The target is the phosphocarrier protein HPr from Bacillota.

Target sequence: MKQFSYTITGEQGLHARGAGKLVKEAQNFMSNISIVYNQRIENLKRLFTVACLGVKQGDLVTIRVEGNDEAEAATTLENYFRENL

Starting antibody Fv, with heavy and light chains each numbered sequentially: VH: QVQLVQSGAEVKKPGSSVKVSCKASGGSIDDYVIGWVRQAPGQGLEWVGSVIALFEVENYARKFQGRVTITADKSSNIAYMELTSLRFEDTAVYYCARQEIIRRGPNSYYKISGMKVWGQGTTVTVSS VL: QSALTQPPSASGSPGQSVTISCTGTYNDIGYENYVSWYQQHAGKVPKLMIFEDSKRPSGVPDRFSGSKSGNTASLTVSGLQAEDEADYYCSSETETGTTYVFGGGTKLTVL

Predicted complex (target, then binder):
């Protein structure tokens, strides 16, 4: 299992288009990918579940990745967060 | 109320492409998911894919991945489905249908209805 | 892709109740996914009868009811009427919640 934490910097947090792009990025990988926020653990591949978390600018999230492509997925997702969120 | 009006029937040769339009009236396309469902002669309903314009997300059934492109033009309230590399088994009526995106406020809560409003269907016939 | 399994036909007499089953897997009906039911008369476009497992859209009579248990959803039509004769399709959201699958359809005959 790989994981990383990230503090959201984008003003929109994980709403609408931001959630859509992140979820589609996660769907490119075979690994199980979870987002941890406010003691909830949710599937990062499920658009409306992610959008309903209410993640805002300044909030800390932790991403957990487990599967055959976990190393690639975790690296790609962490870079995606840093560049876009 | 809301209507979905689709483009007219098409006759195509194997290996070609078809692009079907679906114009929505009544509200912004951002308030809806536009799904595409087909029905071959004498067969059941088959989900092809959808576009969720608010989230800028497209989803496709695995069977069609790589051959289908679904888009939405927010300015005209038209969604499109393009299917390439047509085969005889792609002969069907293609429906667009909409689902409501229910929001409690900007970016706070989302829920999607079933496919409540259906277009009239577009017959695509693939023949030599 | 796995289609949801429906009986190919069902029948009942006027006034009776008929239940149509729709069986899937954990990755569709059995997971966090909503089921819908559609009615299609011959030559017509489909009509939404049930969504979110058991909710009726405005204008659908309450004699149409939906339920779900485990990997099986059910549509019950009570007080059967001649106009209920149609094809009925279930659909389910699948693994990501934004993709869908339909059942094979059930032809309901009113005797």
């Amino acid at each position: 299992m790989k994981q990383f934490s990230y503090t959201i910097t984008g003003e929109q947090g994980l709403h609408a288009r931001g959630a859509g792009k992140l979820v589609k990025e996660a769907q490119n990988f075979m690994s199980n990918i979870s987002i941890v926020y406010n003691q909830r653990i949710e599937n990062l591949k499920r658009l409306f579940t992610v959008a309903c978390l209410g993640v805002k600018q300044g909030d800390l999230v932790t991403i957990r990745v487990e599967g055959n492509d976990e190393a690639e997925a975790a690296t790609t997702l962490e870079n995606y967060f840093r560049e876009n969120l | 109320q809301v209507q979905l009006v689709q483009s007219g029937a098409e006759v195509k040769k194997p290996g070609s492409s078809v692009k079907v339009s679906c114009k929505a009236s009544g509200g912004s396309i951002d308030d809806y998911v536009i799904g595409w469902v087909r029905q071959a002669p004498g067969q059941g309903l088959e989900w092809v894919g959808s576009v969720i314009a608010l989230f800028e997300v497209e989803n496709y059934a695995r069977k069609f991945q790589g051959r289908v492109t679904i888009t939405a033009d927010k300015s005209s309230n038209i969604a499109y489905m393009e299917l390439t590399s047509l085969r005889f088994e792609d002969t069907a009526v293609y429906y667009c249908a909409r689902q409501e995106i229910i929001r409690r406020g900007p970016n706070s809560y989302y829920k999607i209805s079933g496919m409540k409003v259906w277009g009239q269907g577009t017959t695509v016939t693939v023949s030599s | 892709q796995s289609a949801l399994t429906q009986p190919p036909s069902a029948s009942g007499s006027p006034g009776q109740s008929v239940t149509i089953s729709c069986t899937g897997t954990y990755n569709d009906i059995g997971y966090e996914n909503y089921v819908s039911w559609y009615q299609q008369h011959a030559g017509k476009v489909p009509k939404l009868m049930i969504f979110e497992d058991s909710k009726r859209p405005s204008g659908v009579p309450d004699r149409f009811s939906g339920s779900k248990s485990g990997n099986t959803a059910s549509l019950t039509v009570s007080g059967l009427q001649a106009e209920d004769e149609a094809d009925y399709y279930c659909s389910s959201e699948t693994e990501t919640g934004t993709t869908y699958v339909f059942g094979g359809g059930t032809k309901l005959t009113v005797l």

All structures here are computed, and every statement about binding is a prediction drawn from a modelled interface rather than a measurement.

## Mutant 1: light T96D

Light Thr96, in CDR-L3, only grazes target Gln27, Lys45, Arg46 and Leu47. What does T96D do?

Result: Predicted affinity decreases, and the starting antibody remains the working design. The mutant has no reliable pose, so contacts cannot explain why an acid fares poorly beside these basic residues.

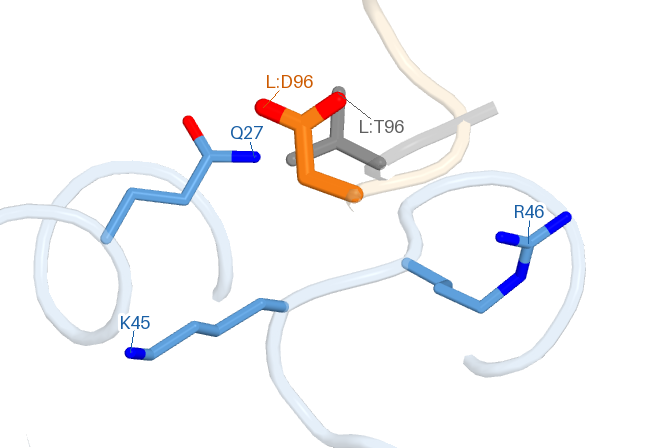
Light T96D near target Gln27, Lys45 and Arg46, with the old side chain gray, the new one orange and target residues blue. In every panel, a dashed line is a polar contact in that particular model; only those that persist from model to model count as bonds in the text.

## Mutant 2: heavy F55Y

Heavy Phe55, in CDR-H2, packs against target Ala16, Leu47, Phe48 and Ala51. How does F55Y fare?

Result: The modelled interaction gets much weaker, and no pose can be trusted. This patch is nonpolar, so burying a polar hydroxyl in it is probably costly.

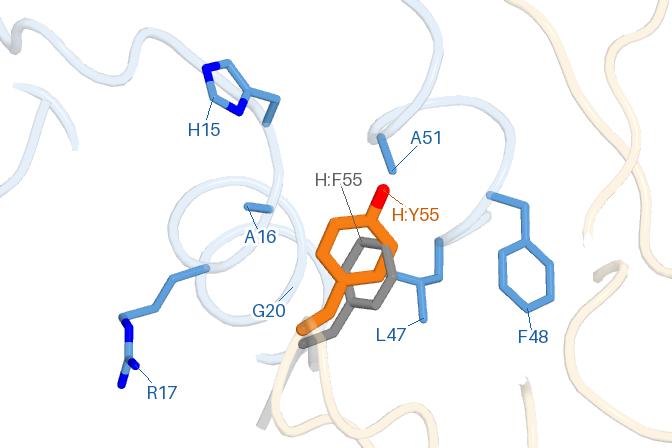
Heavy F55Y among target Ala16, Leu47, Phe48 and Ala51.

## Mutant 3: light E32G

Light Glu32, in CDR-L1, makes a backbone hydrogen bond with target Arg46. What follows from E32G?

Result: Predicted affinity increases, and this becomes the working design. Gly32 has no lasting target contact, but light Tyr31 gains a hydrogen bond to target Asn43 and heavy Asn107 now packs on target Gly54. Heavy Lys111 replaces heavy Ile112 against target Phe48. Glycine's flexibility may let the interface settle differently.

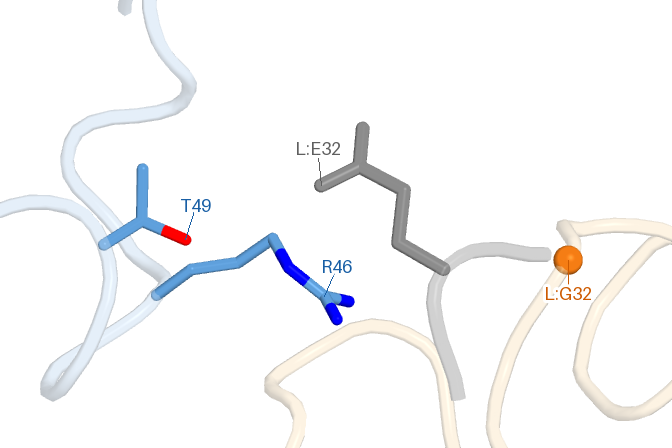
Light E32G beside target Arg46 and Thr49.

## Mutant 4: heavy Y109K

Heavy Tyr109, in CDR-H3, rests against target Ala51. What is the effect of Y109K?

Result: Predicted affinity decreases sharply, and the pose is uncertain. A flexible, charged lysine is probably a poor substitute for a ring covering a nonpolar spot on a target helix.

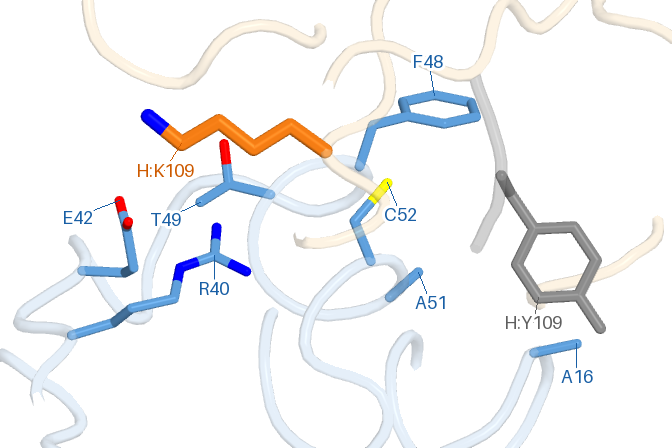
Heavy Y109K laid onto the earlier design's pose, near target Ala16, Phe48, Ala51 and Cys52.

## Mutant 5: heavy N107S

Heavy Asn107, in CDR-H3, packs on Gly54 in a target loop. How does N107S compare?

Result: The modelled interaction becomes far weaker. Ser107 merely brushes target Cys52. Heavy Leu54, Ile101 and Tyr109 lose their packing on target Ala16, Phe48 and Ala51 respectively, while heavy Tyr110 and Ile112 move against target Phe48. Serine seems unable to hold the loop where asparagine does.

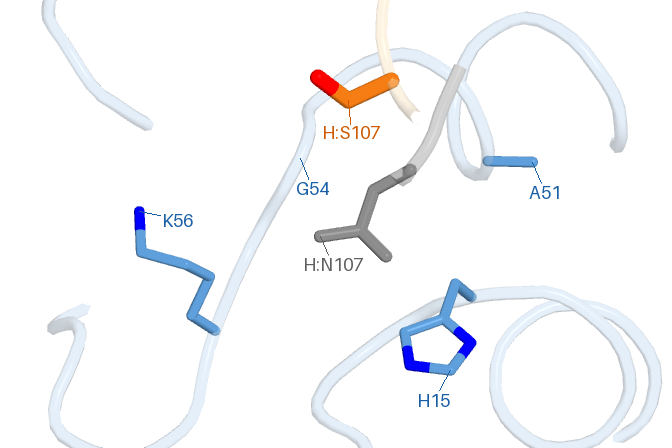
Heavy N107S near target His15, Ala51, Gly54 and Lys56.

## Mutant 6: light D28N

Light Asp28, in CDR-L1, makes no persistent contact with the target. What happens with D28N?

Result: Predicted affinity increases greatly, giving a new working design. Asn28 also stays off the target, and light Tyr31 loses its hydrogen bond to target Asn43. However, heavy Asn107 gains packing on target Leu14 and a backbone-to-backbone hydrogen bond with target Gly54. The effect is presumably indirect; the contacts do not show how removing this charge produces it.

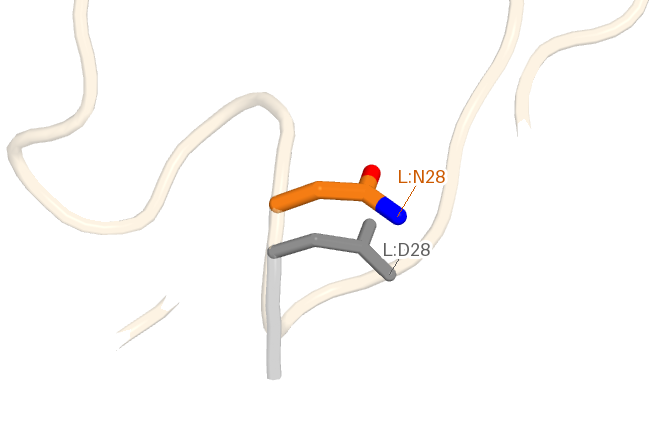
Light D28N, with no target residue close enough to draw.

## Mutant 7: light E95N

Light Glu95, in CDR-L3, forms a backbone hydrogen bond with target Arg46. What does E95N bring?

Result: A large decrease in predicted affinity follows. Asn95 keeps that bond, but heavy Asn107 loses its packing on target Leu14 and its backbone bond with target Gly54. The cost may lie in that distant shift, since the local contact does not explain it.

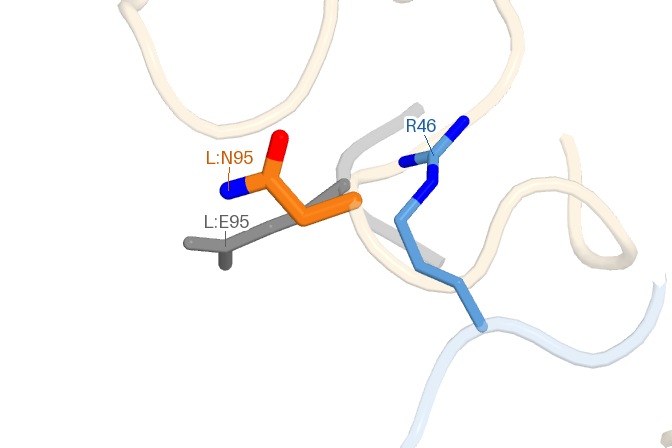
Light E95N beside target Arg46.

## Mutant 8: light T96P

Light Thr96 still sits loosely by target Gln27, Lys45, Arg46 and Leu47. How does T96P turn out?

Result: The modelled interaction is much weaker, with no dependable pose. Proline restricts the backbone and removes its amide hydrogen, which could distort CDR-L3 next to target Arg46.

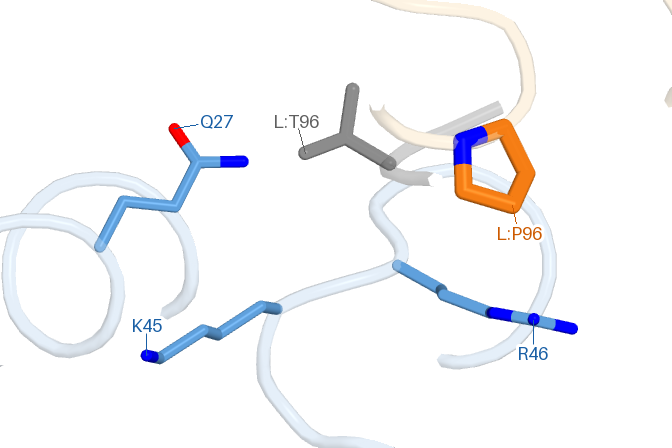
Light T96P near target Gln27, Lys45 and Arg46.

## Mutant 9: heavy N107D

Heavy Asn107 now hydrogen bonds to the backbone of target Gln12, Gly54 and Val55 and packs on target Leu14, His15 and Gly54. What does N107D do here?

Result: Predicted affinity decreases steeply. Asp107 trades those contacts for a salt bridge with target Lys56. Heavy Ser108 also loses its bond to target Cys52, and heavy Tyr109 leaves target Ala16. Aspartate's side chain cannot donate hydrogen bonds to backbone carbonyls, which likely matters more than the new charge pair.

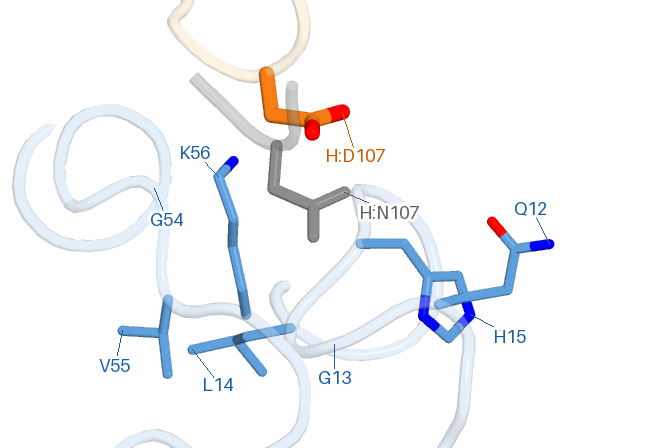
Heavy N107D with target Gln12, Leu14, His15, Gly54, Val55 and Lys56.

## Mutant 10: heavy F55H

Heavy Phe55 lies against target Ala16, Gly20, Leu47, Phe48 and Ala51. What comes of F55H?

Result: The modelled interaction gets far weaker, and the mutant finds no convincing pose. Like tyrosine, histidine keeps a ring but adds polarity, suggesting that this patch needs a purely nonpolar partner.

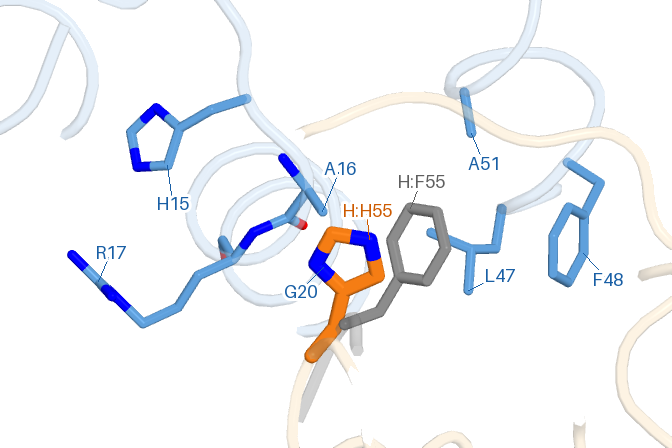
Heavy F55H laid onto the earlier design's pose, among target Ala16, Gly20, Leu47, Phe48 and Ala51.

## Mutant 11: light T96S

Light Thr96 skims target Gln27, Lys45, Arg46 and Leu47. How does T96S, which removes a methyl group, compare?

Result: There is a large decrease in predicted affinity. Ser96 only grazes target Lys45 and Arg46. Heavy Asn59 and light Tyr31 gain hydrogen bonds to target Lys24 and Asn43 respectively, but heavy Asn107 loses contacts with target Gln12, Leu14 and Gly54. Since aspartate and proline also fare worse, threonine's branched shape may support the loop's conformation.

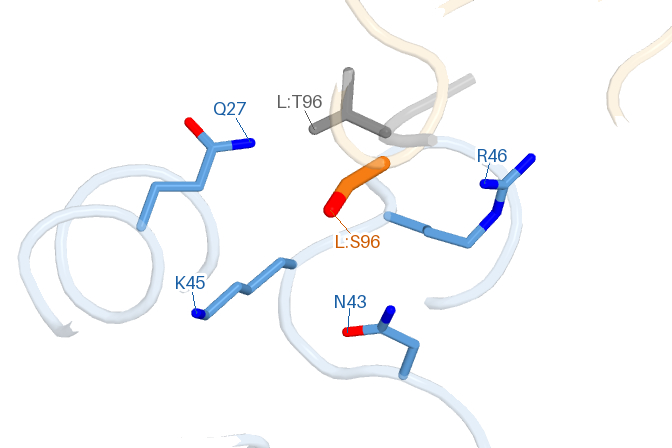
Light T96S near target Gln27, Asn43, Lys45 and Arg46.

## Mutant 12: heavy V57I

Heavy Val57, in CDR-H2, packs on Gly20 and Lys24 along a target helix. What is the effect of V57I?

Result: Predicted affinity decreases substantially. Ile57 keeps those contacts and also reaches target Leu47, so lost contacts do not explain the outcome. The extra carbon may crowd a close fit.

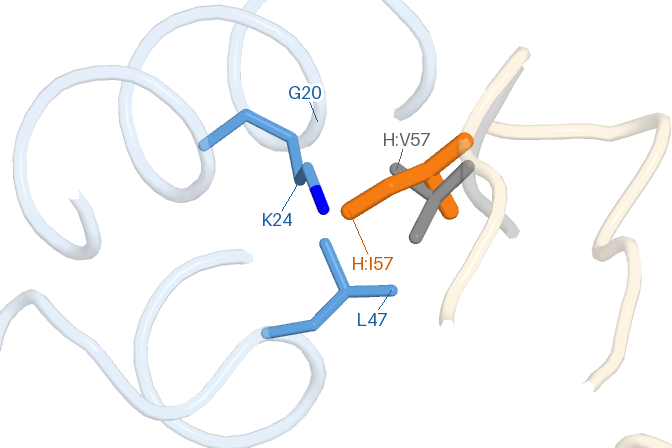
Heavy V57I against target Gly20, Lys24 and Leu47.

## Mutant 13: heavy E56D/heavy K116D/light E95Y

Heavy Glu56, in CDR-H2, packs on target Arg17; heavy Lys116, in CDR-H3, has no regular target contact; and light Glu95 makes its backbone bond with target Arg46. How do E56D/K116D/E95Y fare together?

Result: The modelled interaction gets stronger, and all these changes enter the working design. Heavy Asp56 keeps the packing and adds a salt bridge to target Arg17, heavy Asp116 stays off the target, and light Tyr95 retains the backbone bond. Heavy Asn59 gains a hydrogen bond to target Lys24, while heavy Asn107 slips off target His15. The salt bridge could contribute, but no single change can be credited.

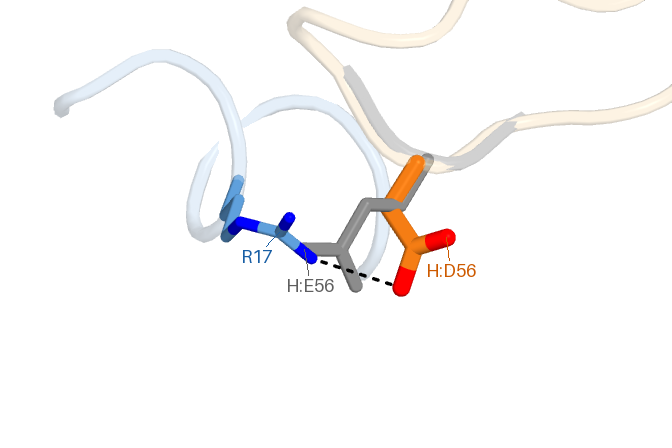
Heavy E56D beside target Arg17.

## Mutant 14: light Y95H

Light Tyr95 holds the backbone hydrogen bond with target Arg46. What happens with Y95H?

Result: Predicted affinity is essentially unchanged, and the working design keeps tyrosine. His95 preserves the bond, and light Thr94 adds a backbone bond to the same arginine. The bond at light position 95 appears indifferent to the side chain, although E95N shows that the design as a whole is not.

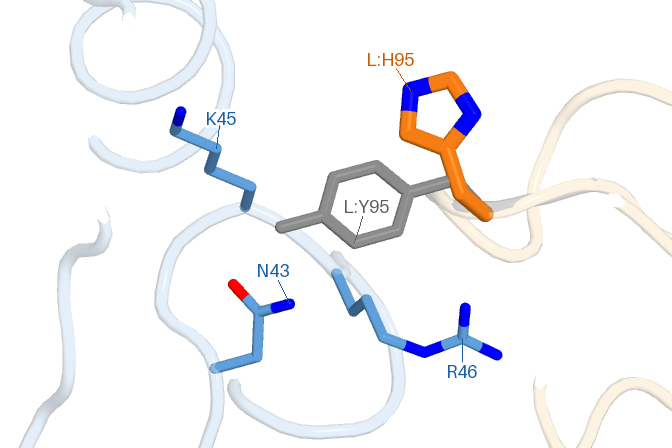
Light Y95H near target Asn43, Lys45 and Arg46.

## Mutant 15: heavy N107I

Heavy Asn107 bonds to the backbone of target Gln12, Gly54 and Val55 and packs on target Leu14 and Gly54. What follows from N107I?

Result: The modelled interaction gets weaker. Ile107 packs on target Gly54 and Lys56 but makes none of those hydrogen bonds. Taken with serine and aspartate, this suggests the site needs both asparagine's reach and its amide.

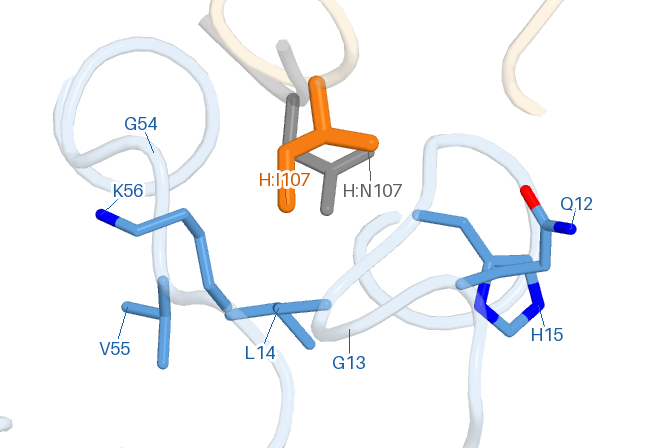
Heavy N107I with target Gln12, Leu14, Gly54, Val55 and Lys56.

## Mutant 16: heavy S108G

Heavy Ser108, in CDR-H3, packs on target Cys52 and hydrogen bonds to its backbone. How does S108G turn out?

Result: Predicted affinity decreases markedly. Gly108 only brushes target Ala51 and Cys52. Heavy Val33 and Ile101 leave target Phe48, and heavy Asn107 loses its bond to target Gln12, though heavy Tyr110 and Ile112 pick up packing on target Ala51 and Phe48 respectively. The serine hydroxyl probably helps pin the loop in place.

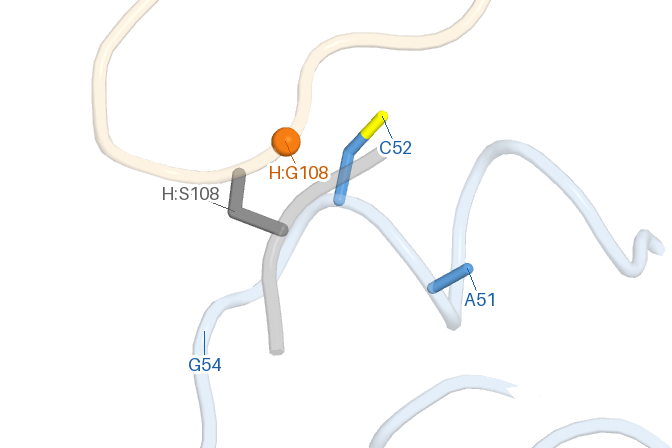
Heavy S108G near target Ala51, Cys52 and Gly54.

## Mutant 17: heavy I52V/heavy S108M/light Y95E

Heavy Ile52, in CDR-H2, packs on target Phe48, heavy Ser108 packs on and bonds to target Cys52, and light Tyr95 bonds to target Arg46. What do I52V/S108M/Y95E do together?

Result: The modelled interaction weakens, so the working design stands. Heavy Val52 hardly reaches target Phe48, which light Thr98 also leaves. Heavy Met108 packs on target Cys52 and Gly54 without the hydrogen bond, and light Glu95 keeps its backbone bond. Heavy Phe55, Val57 and Tyr110 add packing on target Gly20, Leu47 and Cys52 respectively. The lost hydroxyl and thinner cover on target Phe48 are plausible causes, but the changes cannot be separated.

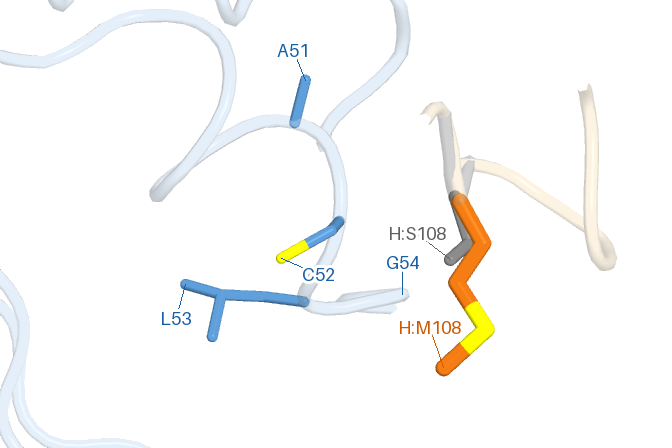
Heavy S108M near target Ala51, Cys52, Leu53 and Gly54.

## What the predictions favor

The best design is mutant 13, carrying light D28N/E32G/E95Y and heavy E56D/K116D. Its interface is confidently modelled, and its predicted affinity is far higher than that of the starting antibody.

Final sequence: VH: QVQLVQSGAEVKKPGSSVKVSCKASGGSIDDYVIGWVRQAPGQGLEWVGSVIALFDVENYARKFQGRVTITADKSSNIAYMELTSLRFEDTAVYYCARQEIIRRGPNSYYKISGMDVWGQGTTVTVSS VL: QSALTQPPSASGSPGQSVTISCTGTYNNIGYGNYVSWYQQHAGKVPKLMIFEDSKRPSGVPDRFSGSKSGNTASLTVSGLQAEDEADYYCSSETYTGTTYVFGGGTKLTVL

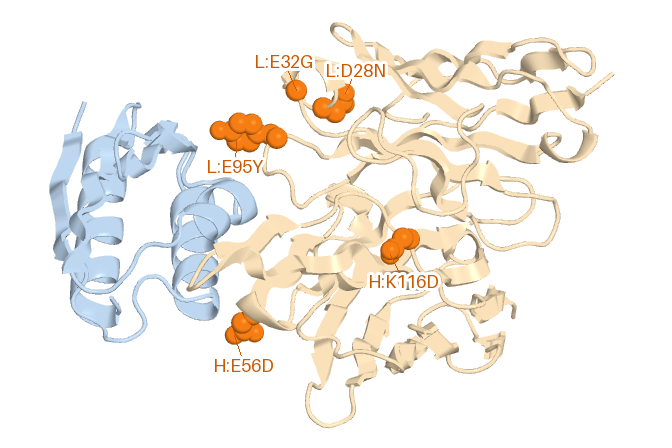
The whole final complex, with the target pale blue, the binder pale orange and side chains that differ from the start shown as orange spheres.

The predictions favor nonpolar cover over target Ala16, Leu47, Phe48 and Ala51. That means phenylalanine at heavy 55 and tyrosine at heavy 109, with heavy Val33, Ile52 and Ile101 gathered around target Phe48. Beside this patch, they prefer the compact heavy Val57 against target Gly20 and Lys24.

Around that core, the models favor precise polar contacts. Heavy Asn107 and Ser108 engage the target backbone at Gln12, Cys52, Gly54 and Val55. Heavy Asp56 pairs with target Arg17, heavy Glu58 and Asn59 bond to target Lys24, and light Tyr31, Asn33 and Tyr95 hold target Arg46, with histidine about as good at light 95. Residues with little direct contact matter too: the predictions prefer light Asn28, Gly32 and Thr96.

They disfavor polar rings at heavy 55, lysine at heavy 109, extra bulk at heavy 57, asparagine at light 95, and giving up the backbone-directed hydrogen bonds of heavy 107 and 108, even in exchange for a salt bridge or new packing.